The target was a DUF6508 domain-containing protein from Neobacillus: MNYKKQIDYIPYFANDKTEFCKWISGYPNYDDRLGDFINSIYETDLLKKDYLDDINGKITDKDIIKAIPTSNFELLKSILTYYVRQERFCDGIWAMAAKEKVFLKILYRLREIVGQ

The starting antibody Fv, its residues numbered sequentially along each chain and prefixed H: (heavy) or L: (light) to distinguish them from the target's, was: VH: DVQLQESGPSLVKPSQTLSLTCSVTGDSITINSLSWIRKFPGNRLEYMGYVEGGSETDYNPSLKSRISITRDTSKNQYYLDLNSVTTEDTATYYCANLSSGYWGQGTLVTVSA VL: DIVLTQSPATLSVTPGNSVSLSCRASQSVRFLLHWYQQKSHESPRLLIKAASTLESGIPSRFSGSGSGTDFTLSINSVETEDFGMYFCQQVYSDLLTFGGGTKLEIK

Folding the sequences together gives this model.
């Protein structure tokens, strides 16, 4: 599987000036490029159905972001899936993940793992 | 603003299928997923499941053998079917978008002979 | 299943006083915990999302704090319209669960 399309988002997530989301009447209006990134993830094999099995009891609440730089490929997929899928039940997760550099750290680690 | 409204029968006999509709109306905000939650006598809330775009579903394991949640995007409607009901299914049923916190008014369904 | 334990079950308060309601999770839910208010014959109303984010249109006397397993809903200077049930809900796991509720009633 080729992940270049996703890895090419690194400059987008690295830009501290990017406005990832505007809140309109309590509803997140996401930047189009963030939406495009999320949609591109669904075109890959990076999402895992049982992603919480890799996280629960294995990574503490405070350490999930700290685990990203040293994650193996399966754990990295589970962490990505966690942030992508949690929007179903909590709007704003994608914007928070972008602002806190979570997607950036995931993409850096993905690039390391796949040798790009 | 988005409004959600449950509709369906208020009385269902044991062994029948409970069928409810959630109608979504309001401003330009589009609901892309919907959950069903029920509240039992005694104030216990139970997540039943959801459906999202592309018709992907996820169900509470305790209900998985008898529940179906579906949608009709042309009507902005979502449906709950719960098969083989018993008196323990007596509850107030809500549809909700849990991401945004929009809930319907709820409809009381009583299961009795 | 992640069990949410709310305490106290009932809290009697004189309007104008401040209160705190507790929700404890059986395992970490990180910050993915919501607070709802439900008055008699009404649907749940989202007050606080993601542990501490005040929902649009909710009075600033409501606030939330905590992460991991221990969460608090605070109401500064309770008003008469605040009486009712309060529920916490975790959205961390795929099987969403609710707390048993705290009834806030007039003293």

All structures and binding outcomes described here were computed rather than measured.

The first mutant combined L:Ala50Tyr and L:Asp94Tyr, replacing residues that only grazed the target, the alanine at Cys90 and the aspartate at Tyr51, Leu52 and Arg88. The pair yielded a far looser predicted binder than the starting baseline. No reliable pose emerged, possibly because one or both rings lacked room.

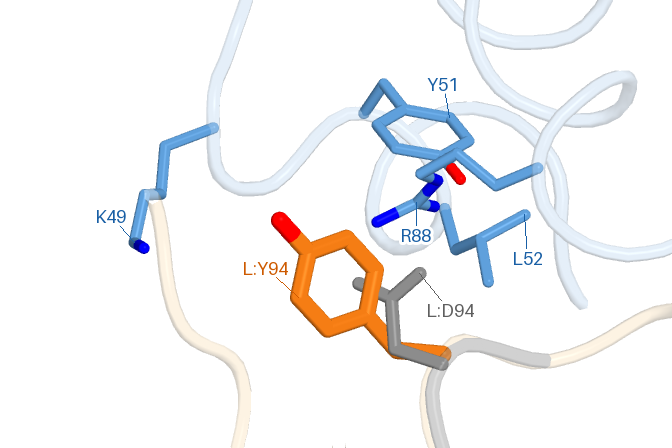
L:Asp94Tyr laid onto the earlier pose, with the old side chain gray, the new one orange, and target residues Lys49, Tyr51, Leu52 and Arg88 blue. Dashes in these pictures mark polar contacts in a single prediction; the description keeps to bonds found in a majority of the models.

H:Ser99Ala and L:Leu96Pro altered two residues lying against Phe89; the serine also hydrogen-bonded to the backbones of Glu87 and Asp91. This mutant outperformed the baseline in prediction and replaced it. Both new residues met Phe89, as did H:Tyr47, while H:Ala99 added Cys90 and kept a main-chain bond to Asp91. Compact, nonpolar side chains may have fitted better around the phenyl ring.

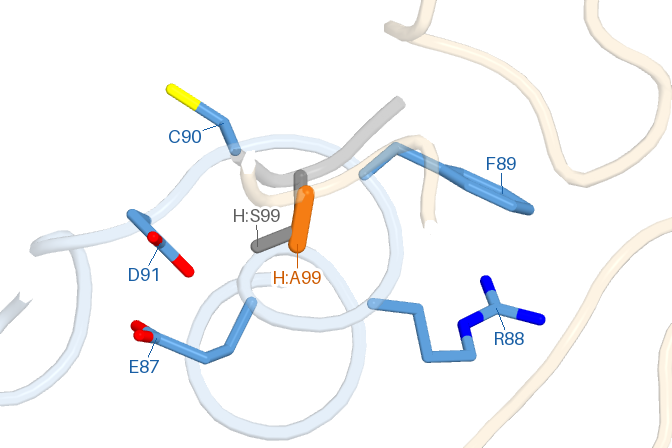
H:Ser99Ala beside Glu87, Phe89, Cys90 and Asp91.

Next came H:Ser35Lys, H:Glu52Arg, L:Tyr92Leu and L:Asp94Leu. The serine bordered Phe89, the tyrosine contacted Leu52, Asn56 and Tyr82, and the two acids paired with Arg85 and Arg88, respectively. The mutant was predicted to bind far less readily and could not be placed with confidence. Removing two acids and adding two positive charges probably suited this arginine-bearing surface poorly.

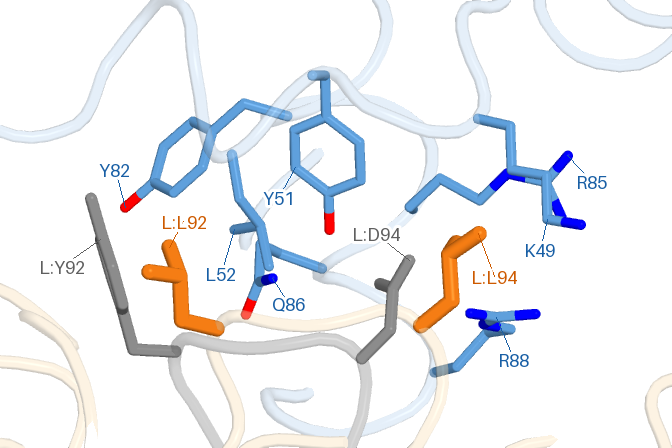
L:Tyr92Leu and L:Asp94Leu near Tyr51, Leu52, Tyr82 and Arg88.

L:Val91Ile enlarged a residue resting on Phe89, and L:Tyr92Phe removed the hydroxyl from a hydrogen-bond partner of Asn56. Together they appeared to hurt modelled binding. L:Ile91 still met Phe89 and L:Phe92 still lay against Leu52 and Tyr82, but the bond to Asn56 was gone. That loss, or crowding by the isoleucine, may have been responsible.

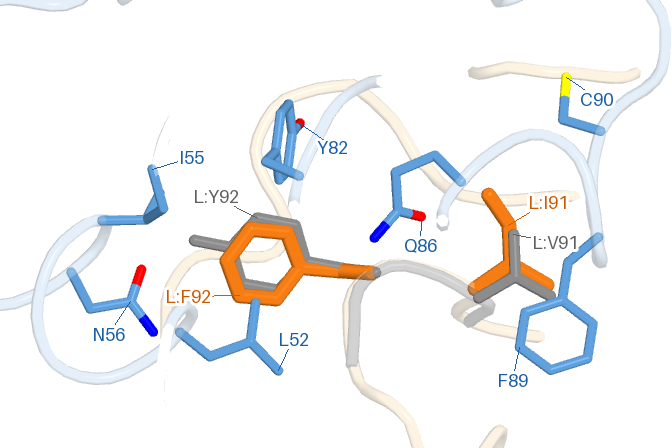
L:Tyr92Phe and L:Val91Ile with Leu52, Asn56, Tyr82 and Phe89.

H:Ala99Arg and L:Pro96Ile revisited two Phe89 contacts, while L:Asp94Glu lengthened the acid that bonded to Tyr51 and Arg88. The predicted outcome was a large loss of affinity. H:Arg99 formed salt bridges with Glu87 and Asp91 but left Phe89 and Cys90; L:Ile96 stayed on Phe89, and L:Glu94 lost both polar bonds. The new charge pairs apparently could not compensate for the disturbed fit.

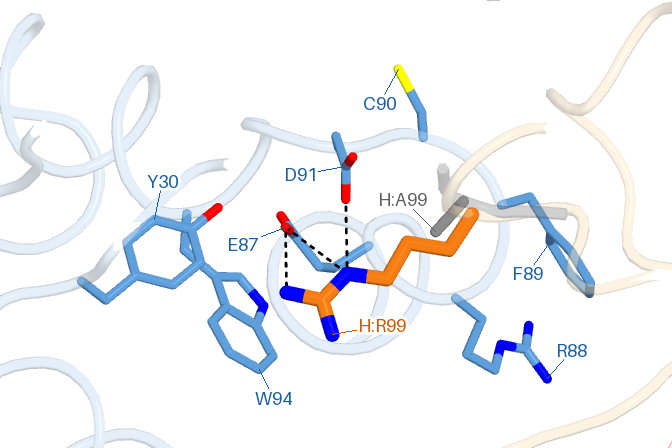
H:Ala99Arg among Glu87, Arg88, Phe89 and Asp91.

H:Leu98Val shortened another neighbour of Phe89, accompanied by H:Gly54Lys and L:Glu55His at positions without lasting target contact. Computed binding went up, and all three entered the baseline. H:Val98 retained Phe89 and the other two remained unengaged, while H:Ser100 and H:Tyr102 settled against Tyr27, and H:Glu52 against Arg88. The mutated residues' own contacts did not explain the gain, which may have been indirect.

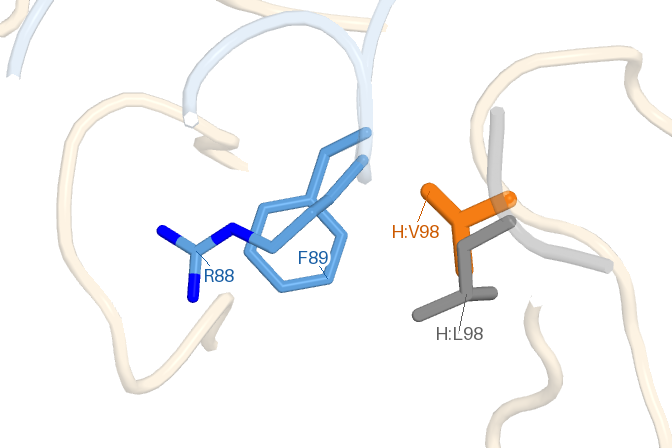
H:Leu98Val beside Arg88 and Phe89.

Another mutant carried H:Ser100Asp, L:Phe31Tyr, L:His34Val and L:Asp94Glu. The serine had touched Tyr27, the phenylalanine Ile93 and Met96, the histidine Cys90 and the Phe89 backbone, and the aspartate Tyr51 and Arg88. These mutations produced a much looser binder in the model. H:Asp100 sat near the like-charged Asp91, L:Tyr31 turned to Asp61, L:Val34 lost contact, and L:Glu94 again missed Arg88. Repulsion and lost bonds probably compounded each other.

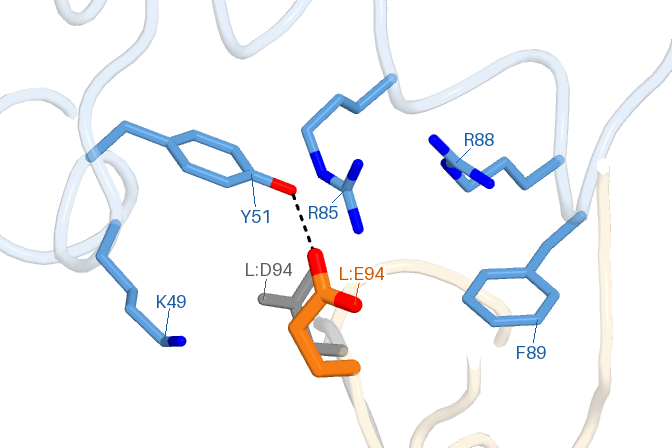
L:Asp94Glu near Tyr51, Arg88 and Phe89.

H:Ile29Val, at a Tyr27 contact, was combined with L:Ser28Asp and L:Arg30Ile, at two hydrogen-bond partners of Asp61, and with L:Tyr92Arg, at the ring against Leu52 and Tyr82. The mutant fell far short of the baseline in prediction. H:Val29 kept its contact, but both bonds to Asp61 vanished, and L:Arg92 bonded to Ile55 and Asn56 while leaving Leu52 and Tyr82. Polar bonds there were perhaps no substitute for aromatic packing, and the loop facing Asp61 had also become more acidic.

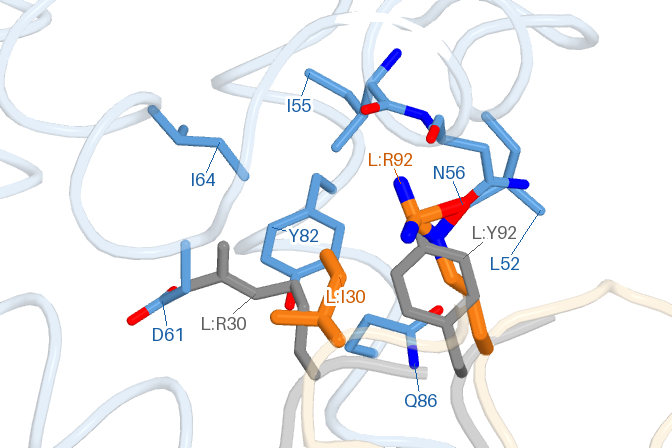
L:Tyr92Arg and L:Arg30Ile with Ile55, Asn56, Asp61 and Tyr82.

H:Ser35Leu and L:Tyr92Glu replaced the small residue at the edge of Phe89 and the tyrosine spanning Leu52, Asn56 and Tyr82. The resulting Fv was expected to bind much less readily. H:Leu35 pressed against Phe89, while L:Glu92 bonded to Tyr82 but gave up Leu52 and Asn56. A carboxylate was probably a poor match for this partly hydrophobic patch.

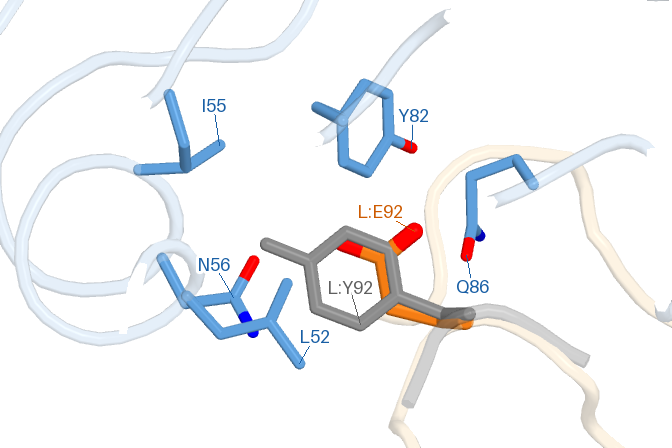
L:Tyr92Glu beside Leu52, Asn56, Tyr82 and Gln86.

H:Tyr50Lys, L:Ser28Tyr, L:Ser56Pro and L:Asp94Tyr were then tested together. H:Tyr50 had covered Arg88 and Phe89, L:Ser28 had bonded to Asp61, L:Ser56 had skimmed Gly26, and L:Asp94 had held Tyr51 and Arg88. The set seemed to harm predicted binding severely. L:Tyr28 moved to Ile59 and Thr60, and L:Pro56 met Ser25 and Gly26. Probably more important, Arg88 now faced the positive H:Lys50 and had lost its acidic partner.

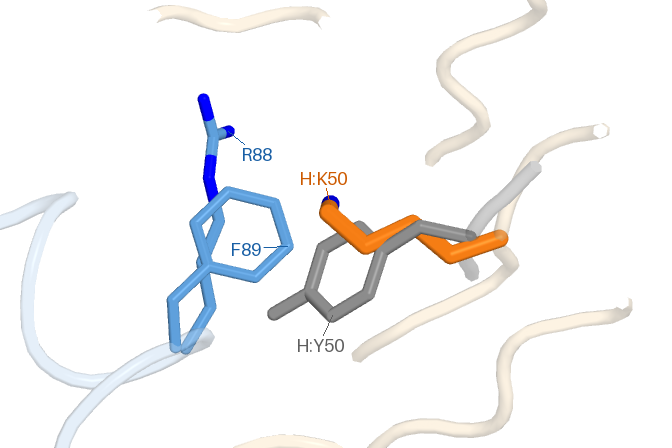
H:Tyr50Lys next to Arg88 and Phe89.

L:Ser28His and L:Val91Leu changed residues contacting Asp61 and Phe89, respectively. A large drop in affinity was predicted. L:His28 exchanged the Asp61 bond for contact with Ile59, and although L:Leu91 remained on Phe89, the adjacent L:Tyr92 lost its backbone bond to Gln86 and L:His34 its packing with Cys90. The longer leucine may have displaced its neighbours.

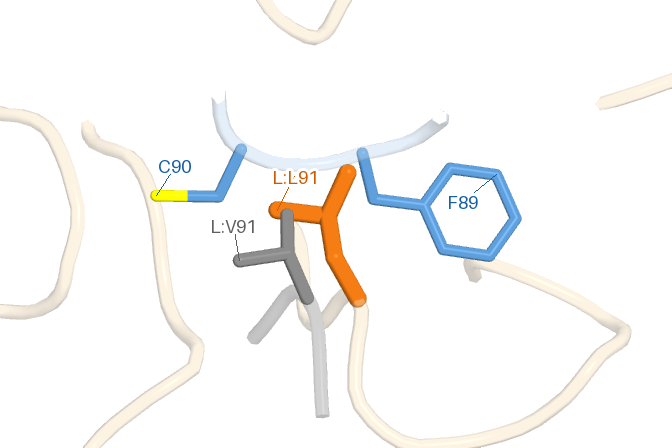
L:Val91Leu with Phe89 and Cys90.

H:Tyr50Asp removed the ring over Arg88 and Phe89, while L:Val91Trp introduced one at another Phe89 contact. Computed binding went down. H:Asp50 bridged to Arg85 and Arg88, and L:Trp91 reached Phe89, Cys90 and Ile93, but H:Ala99 came away from Phe89, and L:Arg30 and L:Leu32 stopped packing against Tyr82. Attractive local contacts had seemingly come at the expense of the wider fit.

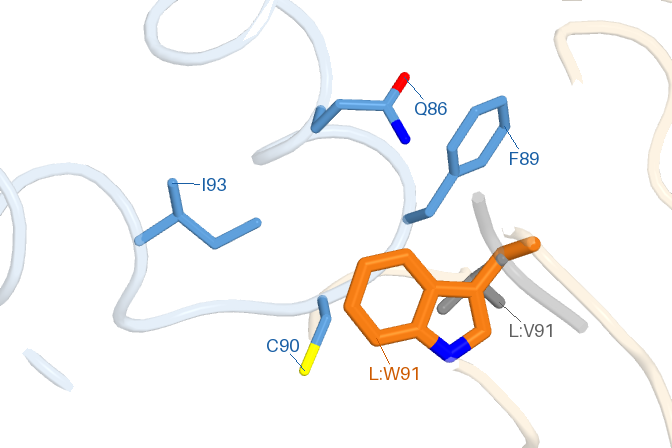
L:Val91Trp among Gln86, Phe89, Cys90 and Ile93.

H:Ser35Arg and L:Lys49Arg altered marginal contacts, the former with Phe89 and the latter with Trp23 and Asp91. They gave a far weaker predicted binder. The arginines bonded to the backbones of Arg88 and Asp91, respectively, but H:Tyr50 lost Phe89 and H:Glu52 lost Arg88. As with lysine and leucine, a larger residue in place of H:Ser35 may have crowded the site.

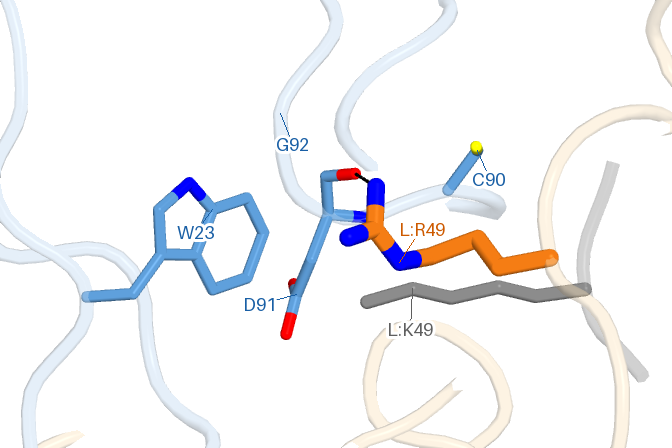
L:Lys49Arg near Trp23, Cys90 and Asp91.

H:Ser33Ala, H:Glu52Asp, H:Gly53Trp and H:Glu56Ile reworked the heavy chain, where the serine had brushed Arg88, both glutamates had paired with Arg85, and the glycine had made no stable contact. This mutant surpassed the baseline in prediction, and all four mutations were carried forward. H:Trp53 lay across the helical residues Ile38, Asn39 and Tyr42, and H:Lys54 now bonded to Asn39. H:Asp52 preserved a salt bridge to Arg85, while H:Ile56 and H:Ala33 rested on Arg85 and Arg88, respectively. Covering new surface while keeping a charge pair plausibly explained the gain.

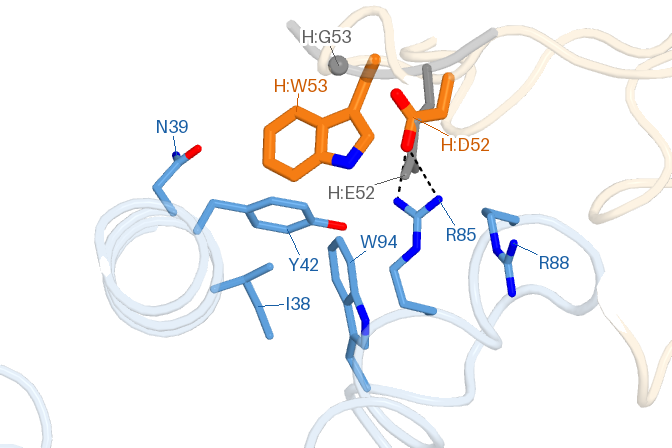
H:Glu52Asp and H:Gly53Trp with Ile38, Asn39, Tyr42 and Arg85.

H:Ile29Leu, H:Val98His, H:Ser100Thr and L:Phe31Tyr followed. The isoleucine no longer engaged the target, whereas the valine touched Phe89, the serine Tyr27 and Asp91, and the phenylalanine Ile93 and Met96. The mutant was modelled as binding less readily. H:Leu29 stayed clear, H:His98 scarcely reached Phe89, and H:Thr100 lost the Asp91 bond. L:Tyr31 again left its hydrophobic patch for Asp61, perhaps disrupting the bonds that L:Ser28 and L:Arg30 had made there.

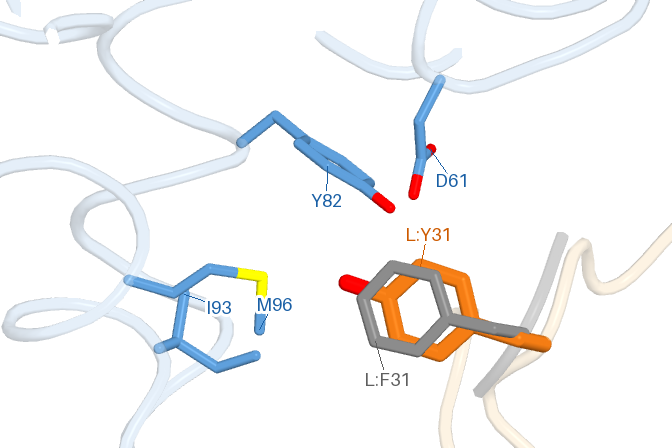
L:Phe31Tyr with Asp61, Tyr82, Ile93 and Met96.

H:Ala99Gly and H:Ser100Gly removed side chains that together touched Tyr27, Phe89, Cys90 and Asp91. Predicted binding was essentially flat, and the baseline was retained. Their packing disappeared, but H:Gly99 kept the main-chain bond to Asp91, and L:Lys49 traded its salt bridge for contacts with Cys90 and the Asp91 backbone. These interactions may have offset the loss.

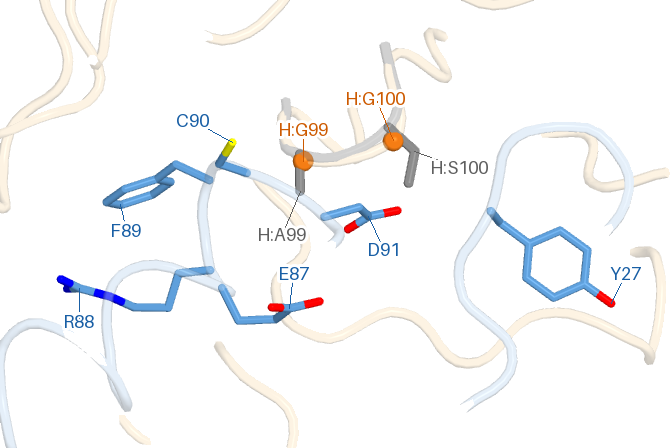
H:Ala99Gly and H:Ser100Gly beside Tyr27, Phe89, Cys90 and Asp91.

The best design thus carried H:Ser33Ala, H:Glu52Asp, H:Gly53Trp, H:Gly54Lys, H:Glu56Ile, H:Leu98Val, H:Ser99Ala, L:Glu55His and L:Leu96Pro. It had a confidently modelled interface and was predicted to bind far better than the starting Fv. Its sequence was: VH: DVQLQESGPSLVKPSQTLSLTCSVTGDSITINALSWIRKFPGNRLEYMGYVDWKSITDYNPSLKSRISITRDTSKNQYYLDLNSVTTEDTATYYCANVASGYWGQGTLVTVSA VL: DIVLTQSPATLSVTPGNSVSLSCRASQSVRFLLHWYQQKSHESPRLLIKAASTLHSGIPSRFSGSGSGTDFTLSINSVETEDFGMYFCQQVYSDLPTFGGGTKLEIK

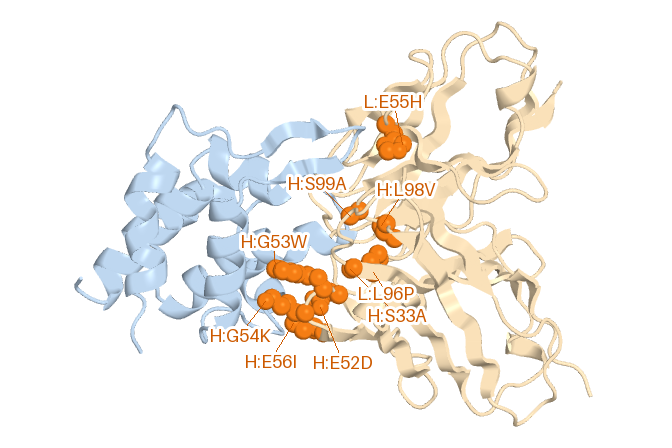
The final complex, with the target pale blue, the binder pale orange, and side chains differing from the start as orange spheres.

Because no mutation was tested alone, the preferences at individual positions remained inferences. The predictions favored compact, nonpolar residues around Phe89 (H:Val98, H:Ala99, L:Val91 and L:Pro96), supported by the ring of H:Tyr50, the bond from L:His34 to the Phe89 backbone, and a main-chain bond to Asp91. They also favored acids opposite Arg85 and Arg88 (H:Asp52 and L:Asp94) and hydrogen-bond donors at Asp61 (L:Ser28 and L:Arg30). Aromatic residues suited the flanking patches, with H:Trp53 on Ile38 and Tyr42, L:Phe31 on Ile93 and Met96, and L:Tyr92 on Leu52 and Tyr82 while bonding to Asn56.

The predictions disfavored mutants that enlarged H:Ser35 or L:Val91, placed positive charge directly against the two arginines, or replaced L:Phe31, L:Tyr92 or L:Asp94, even conservatively. Added bulk was best accommodated at the rim of the interface, where it could reach new surface without disturbing the fit around Phe89.